# A nanobody against CbiX, one mutant at a time

The target was the cobalamin biosynthesis protein CbiX from Gammaproteobacteria, possibly a single domain of it: MKSLLLIAHGSRRELSNQEVRQLTDQLRIQAGTEFKQVSCAFLELAEPSIEAEIDHCVQQGCSELFILPYFLSAGRHVSEDIPQAIARKQADYPDLRVVVLPYLGASPQLVQVLLHQLNDS

The starting nanobody was: QVQLQESGGGLVQAGGSLRLSCAASGNTFGIIYMGWYRQAPGKEREFVAAILSNGYTNYADSVKGRFTISRDNAKNTVYLQMNSLKPEDTAVYYCASEFNRYWGQGTQVTVSS

Folding the sequences together gives this model.
């Protein structure tokens, strides 16, 4: 069973976290039927944590987890914190396969998304 | 696609040492995670050790202090130095990469009393 997990930094501003949750709802609608779960988690300052949400996904029967890092740059969070959290959970779940997808800022489509703002008509 | 090939297994007396190697080939650019798991007959596969490309390491409690994982990123190779081996370390040892997406065929380690 496949699950899709959007990971964001988290914020003390709950409105910012609600924007992430709303994006996750849109991903759930559009991701198609191959993903039985589509959820989000946060590095800090918001629930659920990454490790808690991985536990939840496995409890729901996930065997293959796809991770989308919601970050514009490859800072310490993308290059160290997320991989480390995954590695800790992989020790608990040897049969869980995890695919870490490119972070948002590394998308080859990002430039077109930005330029599309110029055509807001 | 990543292919993993383990080597270095064998028969060793209790208290002895072995060094396992796992070479990655294929599309190896940017491999972040490499790890070792083991499976004894009739038992579930269990975690042994993992290493990230930045040097972060994690060990199962049962091997901490006796086993050391290391990697040579230029060779896309991970090593498991196993010291103070015990009969309960007897298992097939599997290399995994990319958070358990890719697996090797395994190498047998047998520790005799």
């Amino acid at each position: 069973m496949k699950s899709l997990l959007l990971i964001a930094h988290g914020s003390r501003r709950e409105l910012s976290n609600q924007e992430v949750r709303q994006l996750t709802d849109q991903l759930r609608i559009q991701a198609g039927t191959e993903f039985k779960q589509v959820s989000c988690a946060f590095l800090e300052l918001a629930e659920p944590s990454i490790e808690a949400e991985i536990d939840h996904c496995v409890q729901q029967g996930c065997s293959e987890l796809f991770i989308l890092p919601y970050f514009l740059s490859a800072g310490r969070h993308v290059s160290e914190d997320i991989p480390q959290a995954i590695a800790r959970k992989q020790a608990d779940y040897p049969d869980l396969r995890v695919v870490v997808l490119p972070y948002l800022g590394a998308s080859p489509q990002l430039v077109q998304v930005l330029l599309h703002q110029l055509n807001d008509s | 696609q990543v292919q993993l090939q383990e080597s270095g297994g064998g028969l060793v007396q209790a208290g002895g040492s072995l060094r396992l190697s796992c070479a990655a080939s294929g599309n190896t650019f940017g491999i972040i995670y490499m790890g070792w798991y083991r499976q004894a007959p009739g038992k579930e596969r269990e975690f042994v050790a993992a290493i990230l490309s930045n040097g972060y390491t994690n060990y199962a409690d049962s091997v901490k202090g006796r086993f050391t994982i290391s990697r040579d990123n230029a060779k896309n190779t991970v090593y498991l130095q196993m010291n103070s081996l015990k009969p309960e370390d007897t298992a097939v040892y599997y290399c995994a990469s990319e958070f358990n997406r890719y697996w090797g065929q395994g190498t047998q380690v047998t520790v005799s009393s």

The site ran along a target helix (Ser79 to Ala91), through a loop containing Pro94, and onto a strand (Arg97 to Val100). All structures were generated by a model, and all effects on binding were predicted from them rather than measured.

Numbering is sequential along each chain. Mutated residues always belong to the binder, and the residues they touch to the target. Each mutant was compared with the parent sequence, meaning the best design up to that point.

## CDR3 at the target loop and strand

The first mutant, N100L, replaced an asparagine that lay against Gln90 and hydrogen-bonded to the Pro94 backbone. It was predicted to be strongly deleterious, and the model could not place it reliably. Leucine's side chain cannot form that bond, which may have mattered in this background.

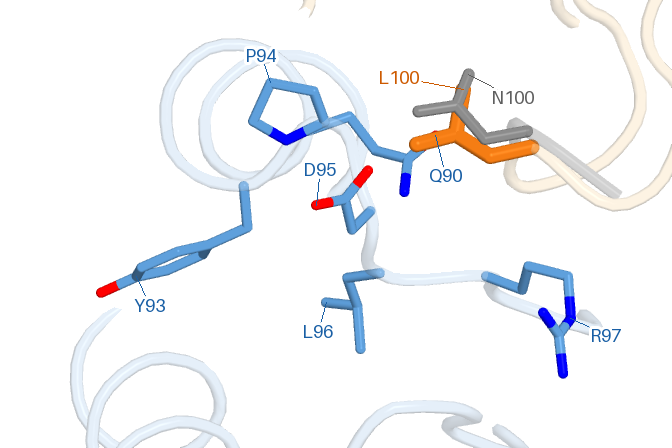
N100L overlaid on the parent pose near Gln90 and Pro94, with the old side chain gray, the new one orange and target residues blue. Throughout, dashed lines are the polar contacts of just the one model drawn; the discussion ignores those that don't recur across predictions.

F99N altered a central residue. Phe99 touched Pro83, Ile86, Gln90, Val98 and Val100, while its backbone hydrogen-bonded to Gln90 and the Val98 backbone. The prediction was strongly deleterious, with no dependable binding mode. A small polar amide probably could not cover this largely hydrophobic patch between helix and strand.

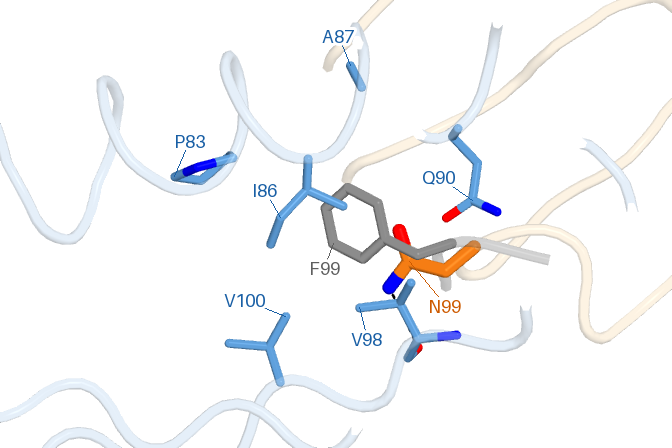
F99N among Pro83, Ile86, Gln90, Val98 and Val100.

I32Y+L52N+F99H+R101T changed that phenylalanine along with Ile32 (on Pro83), Leu52 (on Pro83 and Gln84) and Arg101 (on Val99). This set was predicted to be highly deleterious and left the docking uncertain. More polar groups around Pro83 were a plausible cause, though no single mutation could be blamed.

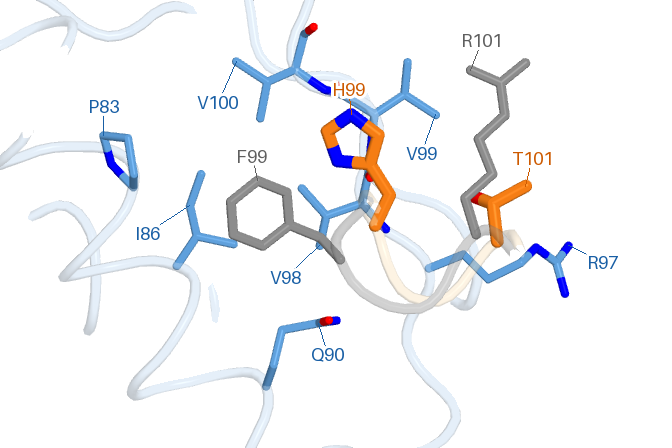
F99H and R101T overlaid on the parent pose near Ile86, Val98 and Val99.

## The helix face and the adjoining loop

Y56W enlarged a CDR2 ring whose only partner was Gln84. The mutation was predicted to be strongly beneficial, and the mutant became the parent sequence. Trp56 kept Gln84 and reached Ala87 and Arg88, suggesting that the broader indole covered another turn of the helix.

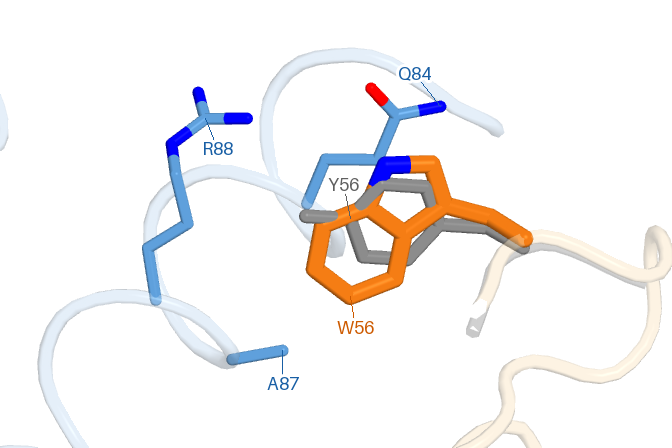
Y56W beside Gln84, Ala87 and Arg88.

N100L was then tested alongside Trp56, with Asn100 still contacting Gln90 and the Pro94 backbone. Again it was predicted to be strongly deleterious, and no trustworthy complex emerged. Better helix coverage apparently did not compensate for this change.

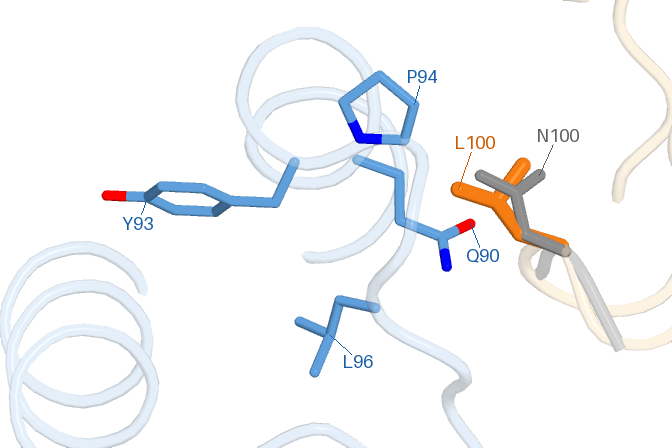
N100L overlaid on the parent pose near Gln90, Tyr93 and Pro94.

I32L+L52Y+N58Q+R101I replaced Ile32 and Leu52 at Pro83, Asn58, which grazed Ala91, and Arg101, which rested on Val99 near the similarly charged Arg97. A large deleterious effect was predicted. Without a reliable structure the cause stayed open, although tyrosine at 52 might have crowded the helix.

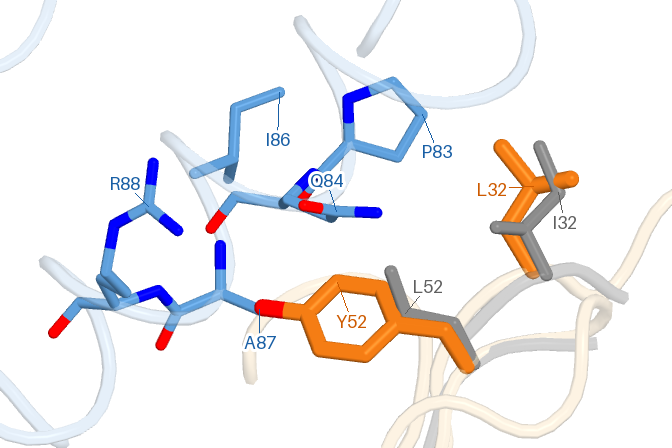
L52Y and I32L overlaid on the parent pose near Pro83 and Gln84.

## The patch between helix and strand

F99W+N100L changed both the ring on the hydrophobic patch and the asparagine bonded to Pro94. The pair was predicted to be strongly deleterious and could not be docked with confidence. Since N100L alone had done likewise in this parent, the result said little about tryptophan.

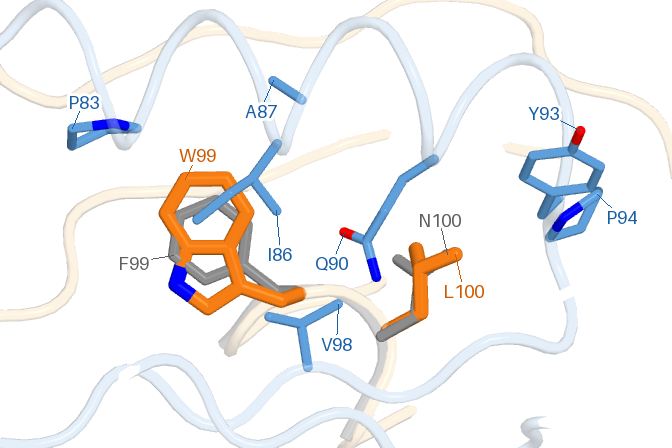
F99W and N100L overlaid on the parent pose near Ile86, Gln90 and Pro94.

S53D+F99W combined the same ring enlargement with a change at Ser53, which had no steady partner. This mutant was predicted to be beneficial and became the parent sequence. Trp99 kept the phenylalanine's packing and backbone bonds and added Ala87, while Asp53 stayed off the target. Elsewhere, binder Ile32 left Pro83, and binder Arg101 no longer sat close to target Arg97. Fuller coverage of the patch was a likely explanation, but neither mutation was tested alone.

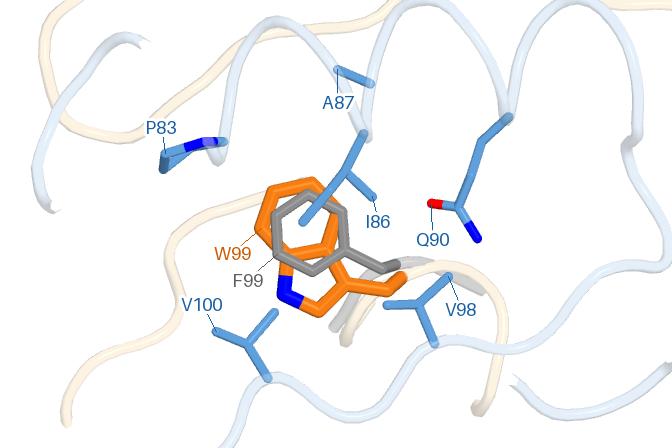
F99W among Pro83, Ile86, Ala87, Gln90, Val98 and Val100.

F29S+W56F+W99F+R101Q replaced the noncontacting Phe29, Trp56 on the helix, Trp99 on the patch and Arg101 on Val99. The predicted effect was strongly deleterious. Phe56 retained only Gln84, and Phe99 lost Ala87. Gln101 gained packing and a hydrogen bond at Val98, but these apparently did not offset the other changes.

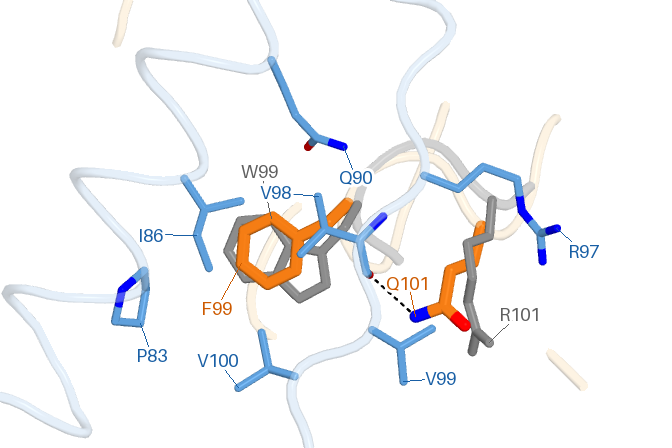
W99F and R101Q near Ile86, Val98, Val99 and Val100.

N100L returned with both tryptophans present, once more removing the asparagine at Gln90 and Pro94. It was predicted to be strongly deleterious here too, with no settled placement. The larger rings were evidently not enough to accommodate it.

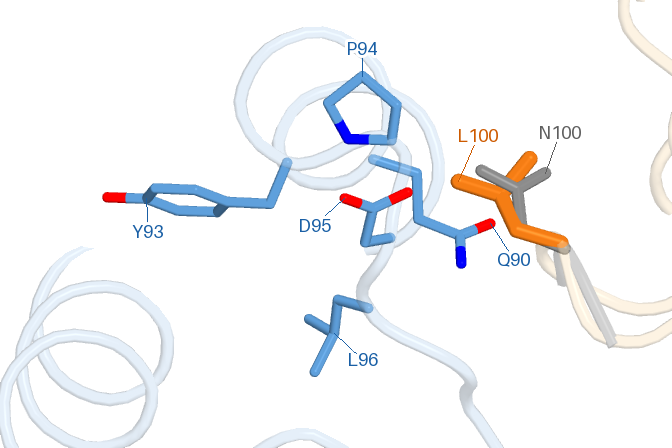
N100L overlaid on the parent pose near Gln90, Pro94 and Leu96.

## CDR2 and CDR3 around the end of the helix

N58T changed a residue that only brushed Arg88 and Ala91. It was predicted to be deleterious. Thr58 made no steady contact, binder Trp99 lost its backbone bond to Gln90, and binder Arg101 left target Val99. The branched side chain may have shifted how the whole nanobody sat.

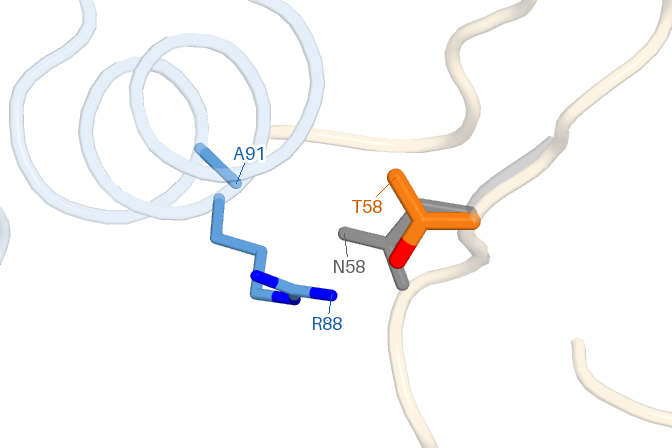
N58T beside Arg88 and Ala91.

W56Y+W99F+N100G+R101V restored the original rings on the helix and patch, and replaced the side chains touching Pro94 and Val99. This combination was predicted to be severely deleterious, and its binding mode was unresolved. Shrinking all these residues probably removed too much contact surface.

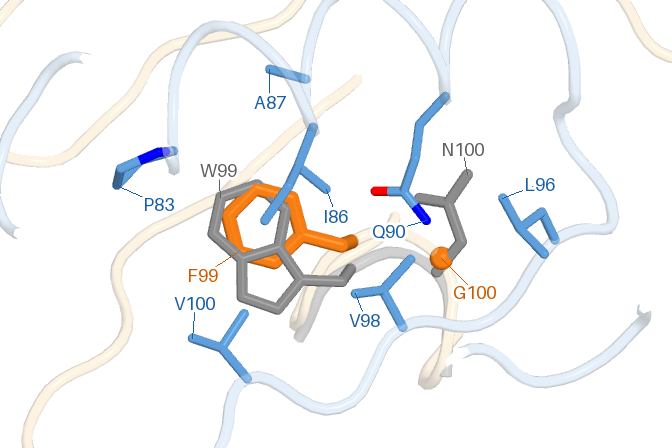
W99F and N100G overlaid on the parent pose near Ile86, Gln90 and Pro94.

Y33D+N54G+N100D+R101S altered Tyr33 on Ala87, Asn54 (lightly touching Ser79, Glu80 and Gln84), Asn100 at Pro94 and Arg101 on Val99. The prediction was strongly deleterious, without a credible complex. Aspartate would be expected to suit neither an alanine methyl group nor a backbone carbonyl, but the individual effects could not be separated.

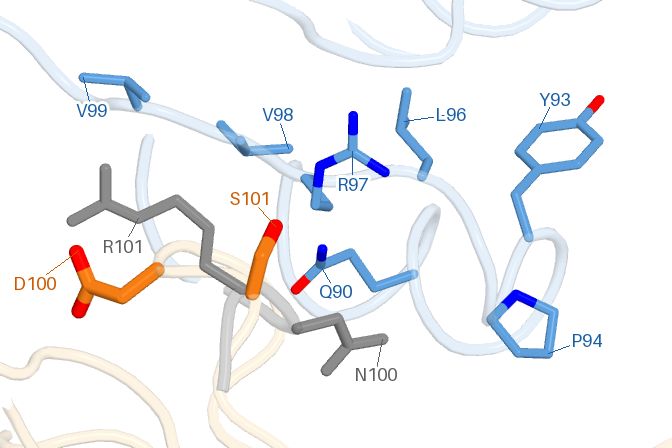
N100D and R101S overlaid on the parent pose near Gln90, Pro94 and Val99.

G30S+N58L+N100L+R101N changed the noncontacting Gly30, Asn58 at the fringe of Arg88 and Ala91, Asn100 at Gln90 and Pro94, and Arg101 on Val99. It was predicted to be beneficial and became the parent sequence. Ser30 remained off the target, Leu58 settled against Arg88, and Leu100 lay on Gln90 and Pro94. Asn101 touched Arg97 and hydrogen-bonded to the Val98 backbone.

N100L alone had been strongly deleterious in predictions on this very parent, so its companions made the difference. Perhaps the new strand bond replaced the anchor lost at the loop while Leu58 steadied the helix side, but no mutant isolated either effect.

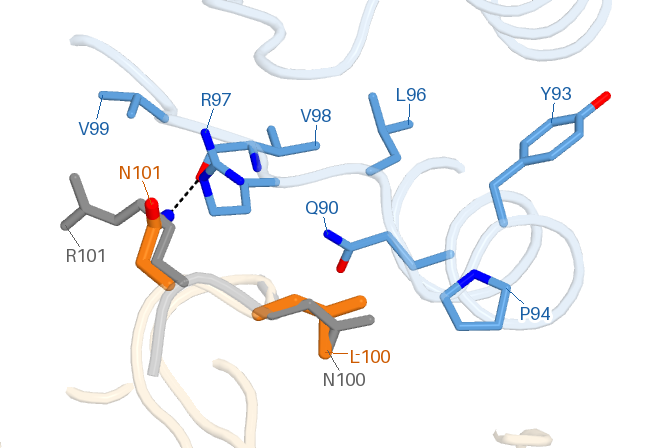
N100L and R101N near Gln90, Pro94, Arg97 and Val98.

N54A+L100K replaced Asn54, which skimmed Ser79 and Glu80, and Leu100 on Gln90 and Pro94. It was predicted to be strongly deleterious. Ala54 had no steady partner, and Lys100 gave up packing on Pro94 while hydrogen-bonding to the backbones of Gln90, Tyr93 and Pro94. Those bonds may not have repaid the cost of taking a charge out of water, though N54A could also have contributed.

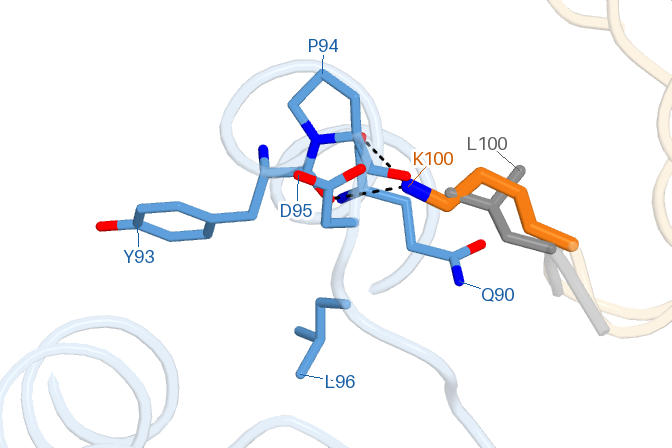
L100K beside Gln90, Tyr93 and Pro94.

W56Q+L100W changed the same leucine and Trp56, which in this parent spanned Gln84, Ala87 and Arg88 and hydrogen-bonded to Gln84. A strongly deleterious effect was predicted, and the model found no convincing fit. Lost helix coverage, excess bulk at the loop, or both could have been responsible.

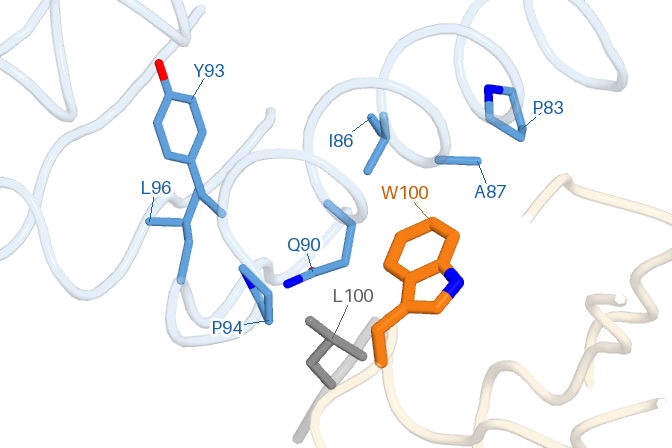
L100W overlaid on the parent pose near Gln90, Tyr93 and Pro94.

## The whole interface

The best design carried G30S+S53D+Y56W+N58L+F99W+N100L+R101N. It was predicted to be a large improvement on the start, with a confidently modelled interface.

Its sequence was: QVQLQESGGGLVQAGGSLRLSCAASGNTFSIIYMGWYRQAPGKEREFVAAILDNGWTLYADSVKGRFTISRDNAKNTVYLQMNSLKPEDTAVYYCASEWLNYWGQGTQVTVSS

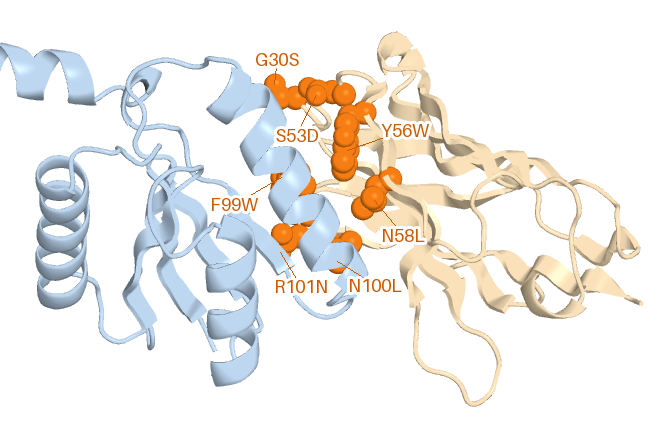
The final complex, with the target pale blue, the binder pale orange and side chains that differ from the start as orange spheres.

The predictions favored broad aromatic side chains at binder positions 56 and 99. Tryptophan at 56, the clearest single gain, covered target Gln84, Ala87 and Arg88. Tryptophan at 99 covered the patch formed by target Pro83, Ile86, Ala87, Val98 and Val100, while its backbone bonded to Gln90 and Val98. Around them, binder Tyr33, Tyr37, Phe47 and Leu52 supported the helix and loop, although none was tested alone.

At binder position 100, the predictions favored asparagine bonded to the target loop, or leucine when accompanied by Ser30, Leu58 and Asn101. In that combination, Leu58 supplied a nonpolar contact with target Arg88 and Asn101 a neutral amide for the strand backbone. They argued against smaller or more polar residues at 56 and 99, threonine at 58, and leucine at 100 on its own. Mutants with a charge, glycine or tryptophan at 100 also fared poorly, though each carried other mutations.